The target is a bacterial response regulator from Hyphomicrobiales, represented here by its CheY-like receiver domain.

Target sequence: MNTMPLNGLHVLVLEDEFLIAMDVEDLCREQGAASVSIVRNFNDLRAFADVRIDAAVLDVMLSGTPTFDFAKELREQNVPFVFATGHADDAQMFSEFSGVEVVGKPFAGPDLIRALEAAIASSRDIRLHSSP

The site spans two helices and nearby loops, with both hydrophobic and polar side chains. The binder is a nanobody, numbered sequentially along its chain rather than by an antibody scheme.

Starting binder: QVQLQESGGGLVQAGGSLRLSCTASGRISSQYAMGWFRQAPGKDREFVAAIGWSDGITDNAGSVKGRFTISRDNAKNTVYLQMNSLKPEDTAVYYCAAAFLIFIKRPGKIRYWGQGTQVTVSS

Predicted structure:
Amino acid sequence: MNTMPLNGLHVLVLEDEFLIAMDVEDLCREQGAASVSIVRNFNDLRAFADVRIDAAVLDVMLSGTPTFDFAKELREQNVPFVFATGHADDAQMFSEFSGVEVVGKPFAGPDLIRALEAAIASSRDIRLHSSP
Amino acid sequence: QVQLQESGGGLVQAGGSLRLSCTASGRISSQYAMGWFRQAPGKDREFVAAIGWSDGITDNAGSVKGRFTISRDNAKNTVYLQMNSLKPEDTAVYYCAAAFLIFIKRPGKIRYWGQGTQVTVSS
Repeated sequence: MNTMPLNGLHVLVLEDEFLIAMDVEDLCREQGAASVSIVRNFNDLRAFADVRIDAAVLDVMLSGTPTFDFAKELREQNVPFVFATGHADDAQMFSEFSGVEVVGKPFAGPDLIRALEAAIASSRDIRLHSSP
Repeated sequence: QVQLQESGGGLVQAGGSLRLSCTASGRISSQYAMGWFRQAPGKDREFVAAIGWSDGITDNAGSVKGRFTISRDNAKNTVYLQMNSLKPEDTAVYYCAAAFLIFIKRPGKIRYWGQGTQVTVSS
């Protein structure tokens, strides 16, 4: 269809490597994102407390701190997310995140966008089925 | 699962002081903040103050800046709100709150709420 995959969405990116963060930002904006917020350190998250977040891209480590506790919170808040990481083949590492998209670094841009689309679609389905 | 227990509310005359405490049961993530909201009769809950659990950085609403000080004791899983120079408009139920830093100022995104403690400031 004609709608860009991320049209109008506000995307949060947890990534401490500058070039990777820039690549993810460019990709999201090319796909219609209304904003992309780059977070390179968990202490910087406070700056985005007033920013809408519709989806997120997470490395597994952010300046030496694992992102898994944050990922669990995003899941509780029904914020769709994907992991983008060099550890994508480690099934045990993601054992608590069944059904969460994990994209291996280096990634092709279409693969990241497809993973984000899948995460967004899955979050909407969870909301529809979580009220028995 | 975290439960929050407030204490220290009460009746005080204008110009007086109170210290609120909030103790959390269970582990608080280093990525969390703890803080306080208040709700005056007929009004929505409003943010008062927060402190990052790990970094200790504080944020105060403009209406209480300079009068209220938030602090923490990580070993006791406790945050404190020192309220000085109290005014009648500070009268409200004060709620302890805990959430990730990014969500702490948004009442709809708070993960854990306390039961509330009444603060009444008489003129």

All structures and binding outcomes here are computed, and none is measured. Each mutant carries replacements in the binder and is compared with the parent, the best design so far.

## Positions 102 and 106

Should Ile102Tyr and Arg106Lys, in CDR3, be avoided? Not necessarily; the pair is predicted to be neutral. Neither the starting design nor the mutant docks convincingly, so there are no contacts to compare. The parent stays.

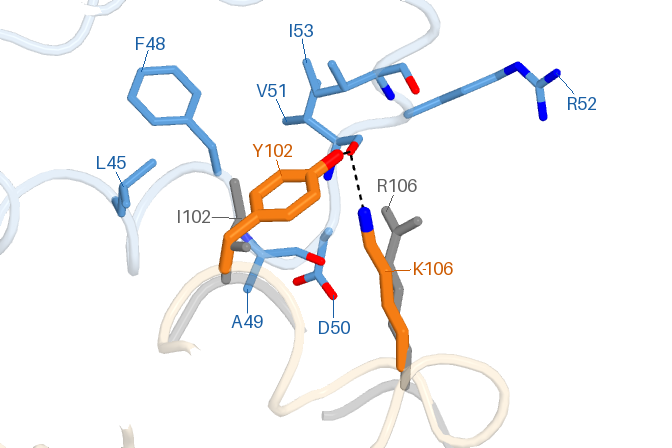
Ile102Tyr and Arg106Lys with target Leu45 and Phe48 through Ile53; old side chains are gray, new ones orange and target residues blue. Dashes in these pictures mark polar contacts in a single prediction; some don't hold up in repeat predictions, and the text doesn't count them.

## Position 57

Does Ile57Leu, in CDR2, strengthen the hold on the target? No, predicted binding stays roughly where it was. Reshaping this hydrophobic side chain leaves the pose unresolved, and Ile57 remains.

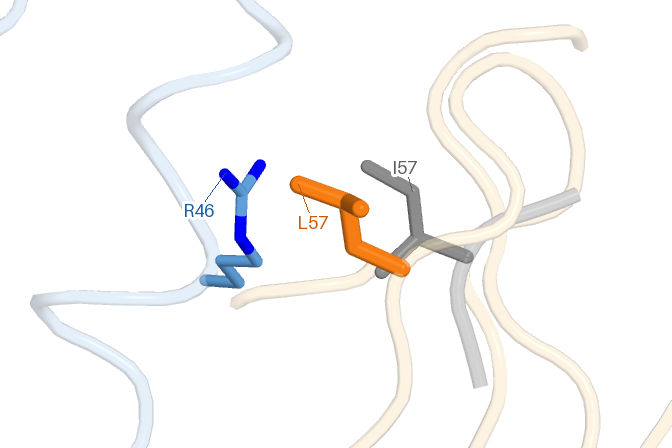
Ile57Leu with target Arg46.

## Position 29

How would binding shift with Ser29Thr, in CDR1? It is not expected to move much. The added methyl group brings no reliable pose, and the parent stays.

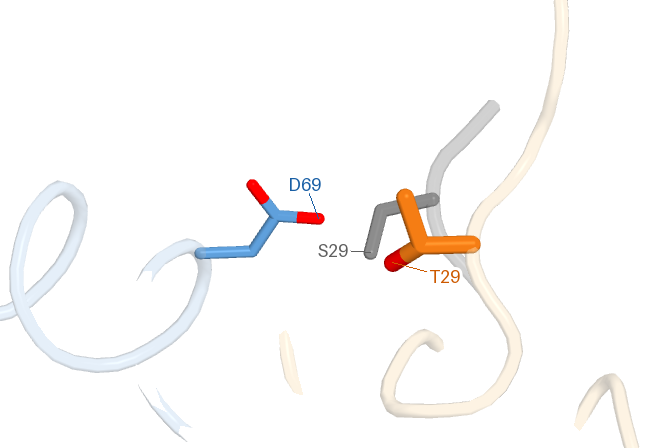
Ser29Thr with target Asp69.

## Positions 101, 106 and 109

Should Leu101Gly, Arg106Ser and Lys109Arg, all in CDR3, be avoided? No, they greatly boost predicted binding, and this mutant becomes the parent.

A defined pose now appears. The binder's Arg109 lies against target Gln77 and hydrogen-bonds to it through both backbone and side chain. Gly101 only grazes target Leu45, Arg46 and Ala49, while Ser106 brushes Ala49. Removing bulk may let the loop settle, allowing its Phe100 and Ile102 to reach the hydrophobic surface around target Leu45 and Phe70. No replacement can be credited alone.

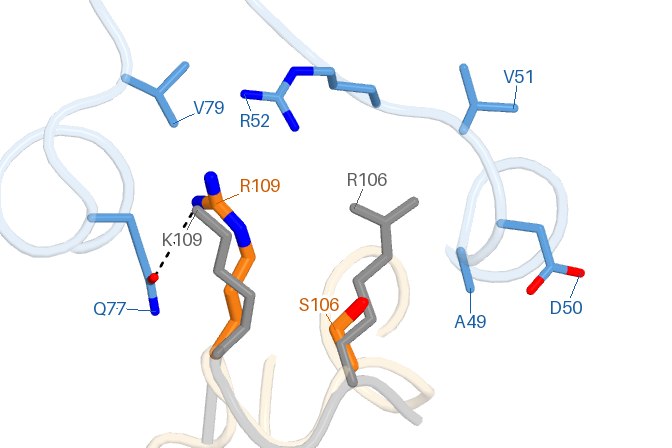
Lys109Arg and Arg106Ser with target Ala49 through Arg52, Gln77 and Val79.

## Positions 102 and 111

Do Ile102Val and Arg111Met strengthen the hold? No, modelled binding is about the same, so the parent stays.

In CDR3, Ile102 nestles among target Leu12, Leu45, Phe48, Ile53 and Phe70. The shorter valine loses Leu12, keeps the rest and adds a backbone hydrogen bond with Leu45. Met111 still touches target Glu73, but cannot form arginine's salt bridge. That bridge seems dispensable, at least in this combination.

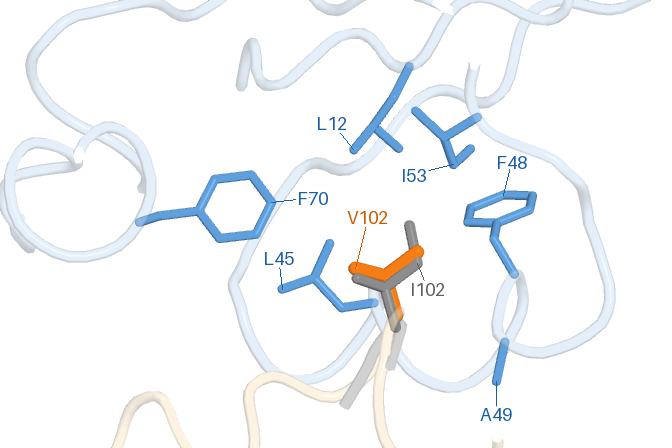
Ile102Val with target Leu12, Leu45, Phe48, Ala49, Ile53 and Phe70.

## Position 100

How would binding shift with Phe100Arg? It is predicted to weaken sharply, and Phe100 stays.

This CDR3 ring rests against target Phe42, Leu45, Asp69, Phe70 and Glu73. With arginine, no dependable pose remains. Despite the nearby acids, a flexible, charged side chain apparently cannot stand in for the ring on this largely hydrophobic patch.

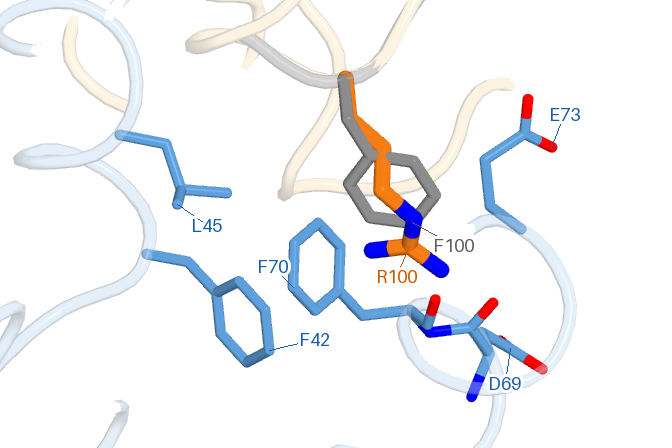
Phe100Arg, overlaid on the parent's pose, with target Phe42, Leu45, Asp69, Phe70 and Glu73.

## Positions 33, 55 and 100

Should Ala33Tyr, Asp55Glu and Phe100Tyr be avoided? As a set, yes: predicted binding drops, and the parent stays.

In CDR1, Tyr33 presses against target Arg46, which alanine only skimmed. In CDR2, Asp55 touches target Asn43 and forms a salt bridge with Arg46, whereas Glu55 holds no lasting contact. The binder's Ile57 also loses its backbone hydrogen bond to Arg46. Tyr100 keeps the ring's partners except target Asp69. Disruption around Arg46 is a plausible cause, though no replacement is isolated.

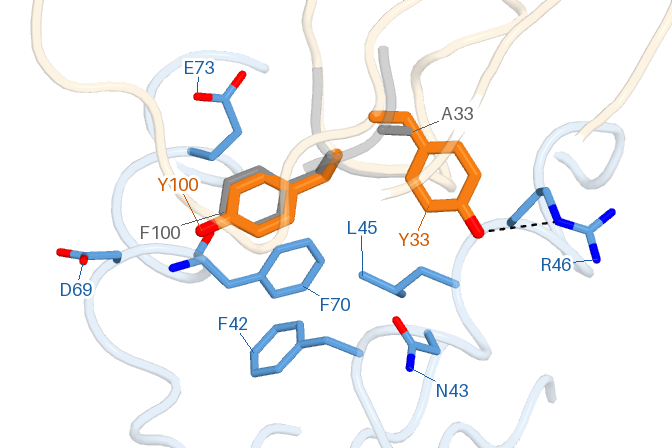
Phe100Tyr and Ala33Tyr with target Phe42, Asn43, Leu45, Arg46, Asp69, Phe70 and Glu73.

## Positions 31, 101 and 102

Do Gln31Glu, Gly101Ser and Ile102Val strengthen the hold? No, predicted binding gets much weaker, and the parent stays.

The mutant cannot be placed reliably. Valine at 102 was tolerated earlier, so suspicion falls on the other replacements. Glu31 puts a charge in CDR1 where glutamine meets target Phe42 and Thr65, and Ser101 adds a side chain where glycine passes close to the target.

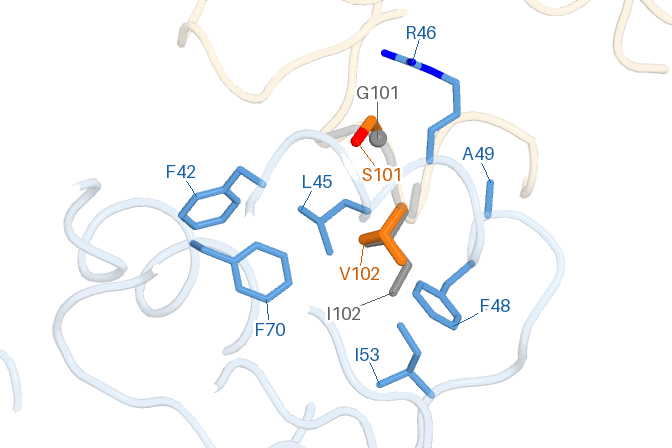
Ile102Val and Gly101Ser with target Phe42, Leu45, Arg46, Phe48, Ala49, Ile53 and Phe70.

## Positions 33 and 101

How would binding shift with Ala33Gln and Gly101Asp? It is expected to fall steeply, so neither is kept.

Both original residues are small and lightly touch target Arg46. Their larger replacements leave no settled pose. Aspartate might seem a good partner for that arginine, but there may be no room for it, or the loop may need glycine's backbone freedom.

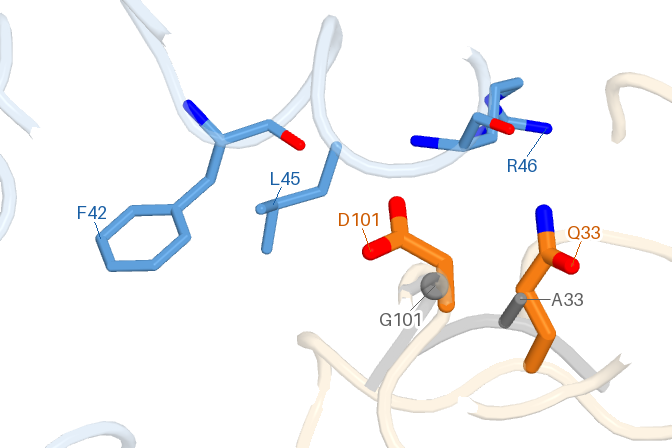
Gly101Asp and Ala33Gln with target Phe42, Leu45 and Arg46.

## Position 57 in the docked binder

Should Ile57Leu be avoided now that the parent has a pose? Not necessarily; it is again predicted to be neutral. Both residues hydrogen-bond to target Arg46 through the backbone, which probably explains why the side chain's branching matters little. The parent stays.

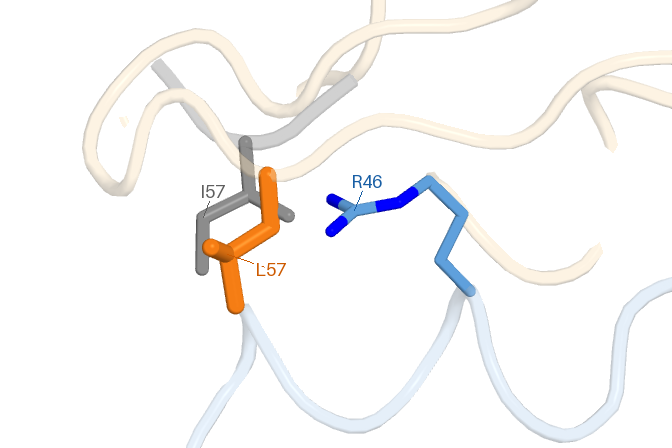
Ile57Leu beside target Arg46.

## Serine at position 57

Does Ile57Ser strengthen the hold? Yes, predicted binding improves, and this mutant becomes the parent.

Serine keeps the backbone hydrogen bond to target Arg46 and adds one through its hydroxyl, which neither isoleucine nor leucine can offer. The binder's Asp59 also gains a salt bridge with Arg46. A small polar residue seems to suit the arginine and help the neighboring acid engage it.

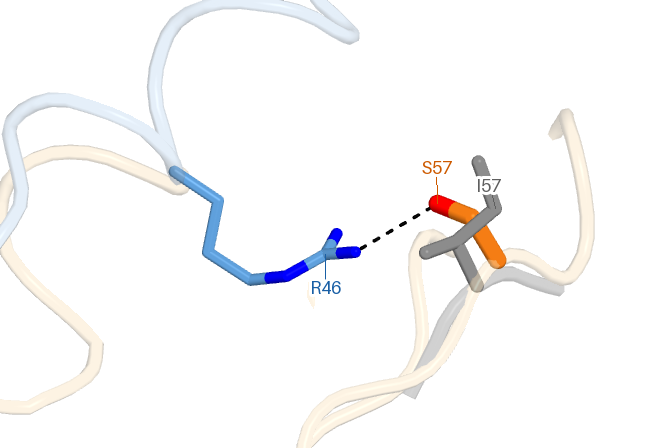
Ile57Ser with target Arg46.

## Positions 100, 101 and 102

How would binding shift with Phe100Leu, Gly101Arg and Ile102Leu? It is predicted to weaken greatly, and the parent stays.

No credible pose survives. The leucines remain hydrophobic but change the shapes that fit against target Leu45 and Phe70, while arginine brings bulk and positive charge near target Arg46. Any of these could be responsible, although every mutant that gives up Gly101 has fared badly.

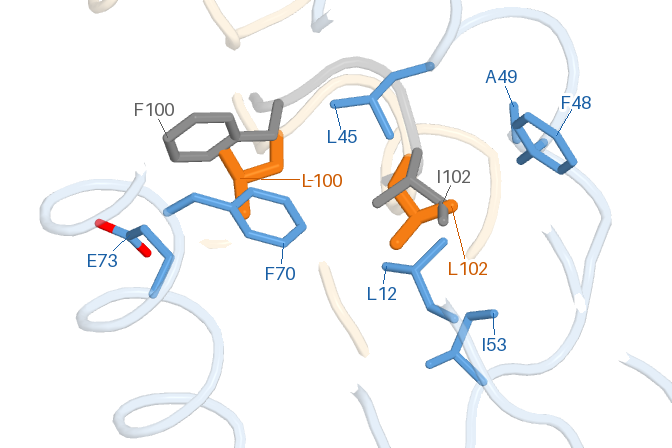
Ile102Leu and Phe100Leu with target Leu12, Leu45, Phe48, Ala49, Ile53, Phe70 and Glu73.

## Positions 109 and 110

Should Arg109Thr and Ile110Val, in CDR3, be avoided? No, they boost computed binding, and both pass into the new parent.

Thr109 gives up arginine's side-chain hydrogen bond to target Gln77, but keeps the backbone bond and close contact. Position 110 has no persistent partner before or after. The binder's Phe103 newly reaches target Leu74, so the smaller, branched residues may seat the loop better. Their separate contributions are unknown.

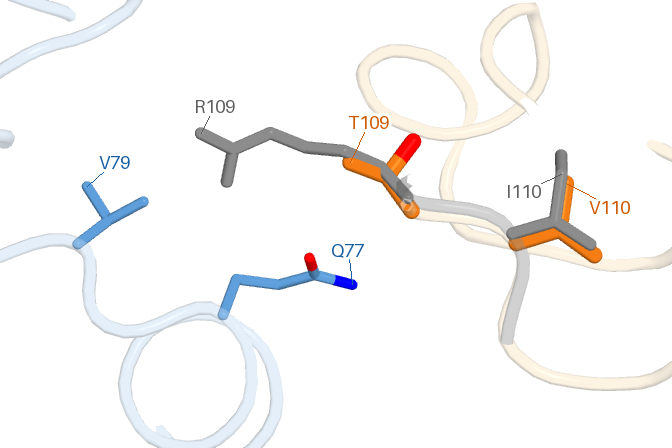
Arg109Thr and Ile110Val with target Gln77 and Val79.

## Positions 55, 103 and 105

Do Asp55Gln, Phe103His and Lys105Tyr strengthen the hold? No, modelled binding is far weaker, and the parent stays.

In the parent, Asp55 touches target Asn43, Phe103 lies along target Glu73, Leu74 and Gln77, and Lys105 meets target Ala49. The mutant has no trustworthy pose. A more polar ring at 103 may suit Leu74 poorly, but the other replacements could matter as much.

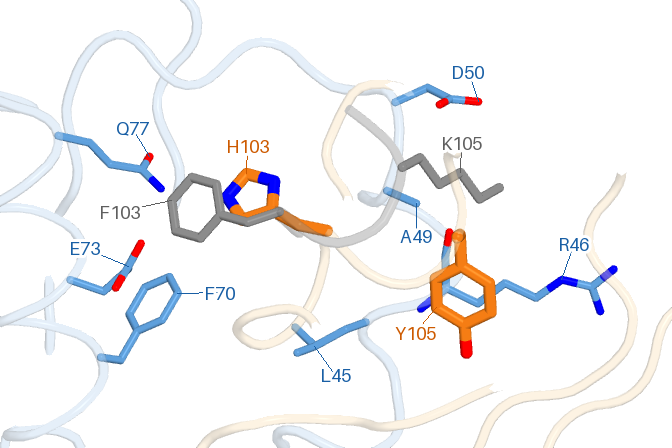
Phe103His and Lys105Tyr with target Leu45, Arg46, Ala49, Asp50, Phe70, Glu73 and Gln77.

## Position 108

How would binding shift with Gly108Ser? The prediction barely moves. Neither residue at this CDR3 position stays in touch with the target, which may be why a side chain is tolerated. The parent stays.

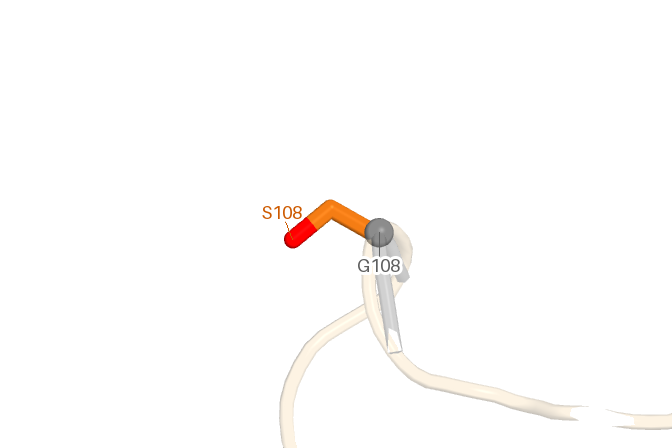
Gly108Ser, with no target residue close enough to draw.

## Position 102

Should Ile102Phe be avoided? Yes, predicted binding drops sharply, and Ile102 stays.

The ring keeps target Leu12 and Leu45 but trades Phe48, Ile53 and Phe70 for Val39, Ala49 and Val51. The backbone bond to Leu45, also present in this parent, is joined by one to target Ala47. The whole binder shifts: its Gln31 and Tyr32 gain hydrogen bonds to target Asn43 and Glu73, respectively, while Gln31 leaves target Thr65, and Ser54 and Asp55 let go of Asn43. Phenylalanine appears too large for the pocket, and the new contacts do not compensate.

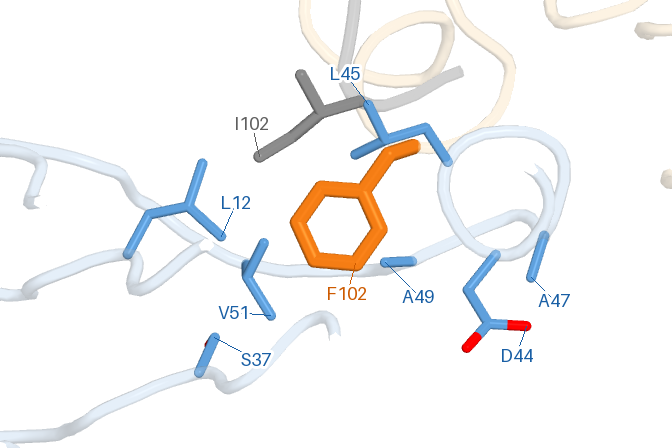
Ile102Phe with target Leu12, Ser37, Asp44, Leu45, Ala47, Ala49 and Val51.

## Positions 103, 109 and 111

Do Phe103Leu, Thr109Pro and Arg111Leu strengthen the hold? No, predicted binding is much weaker, and the parent stays.

The pose becomes uncertain. Leu103 removes the ring beside target Leu74, and Pro109 constrains the backbone that bonded to target Gln77. Leu111 cannot reproduce arginine's salt bridge with target Glu73 and may lose its contact with Glu76. Since an earlier mutant tolerated losing that bridge, the ring and proline changes are likelier causes.

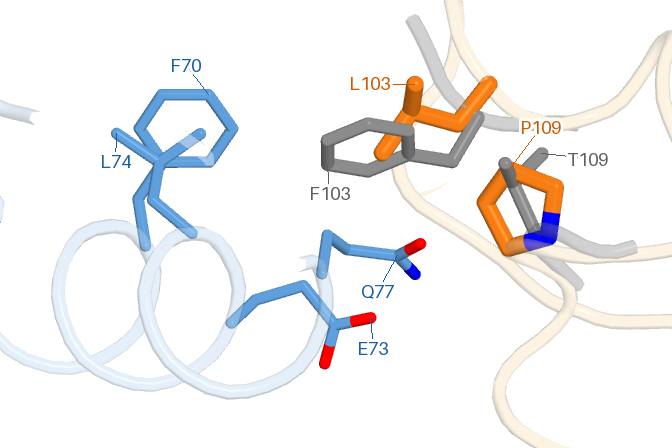
Phe103Leu and Thr109Pro, overlaid on the parent's pose, with target Phe70, Glu73, Leu74 and Gln77.

## What the target wants

The best design carries Ile57Ser, Leu101Gly, Arg106Ser, Lys109Thr and Ile110Val. It has a confidently modelled interface and is predicted to bind far better than the start.

Final binder: QVQLQESGGGLVQAGGSLRLSCTASGRISSQYAMGWFRQAPGKDREFVAAIGWSDGSTDNAGSVKGRFTISRDNAKNTVYLQMNSLKPEDTAVYYCAAAFGIFIKSPGTVRYWGQGTQVTVSS

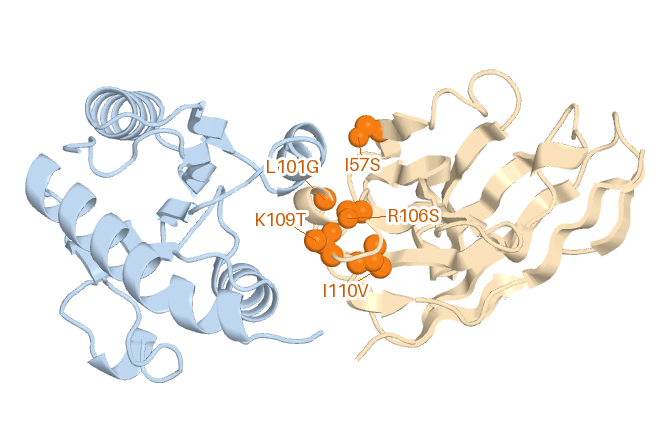
The final complex, with the target pale blue, the binder pale orange and side chains that differ from the start as orange spheres.

The predictions favor a hydrophobic core from CDR3: Phe100 against target Phe42, Leu45 and Phe70, a compact branched residue at 102 in the neighboring pocket, and Phe103 by target Leu74. They also favor glycine at 101, though it was never changed alone.

Around that core, they favor polar partners: the binder's Ser57 and Asp59 for target Arg46, Ser54 and Asp55 for target Asn43, and a backbone at 109 able to bond with target Gln77. The salt bridge from Arg111 looks less important.

The clearest things to avoid are arginine at 100 and phenylalanine at 102. On evidence from combined replacements only, the predictions also discourage side chains at 101, added bulk at 33, replacing Asp55 or Phe103, and proline at 109.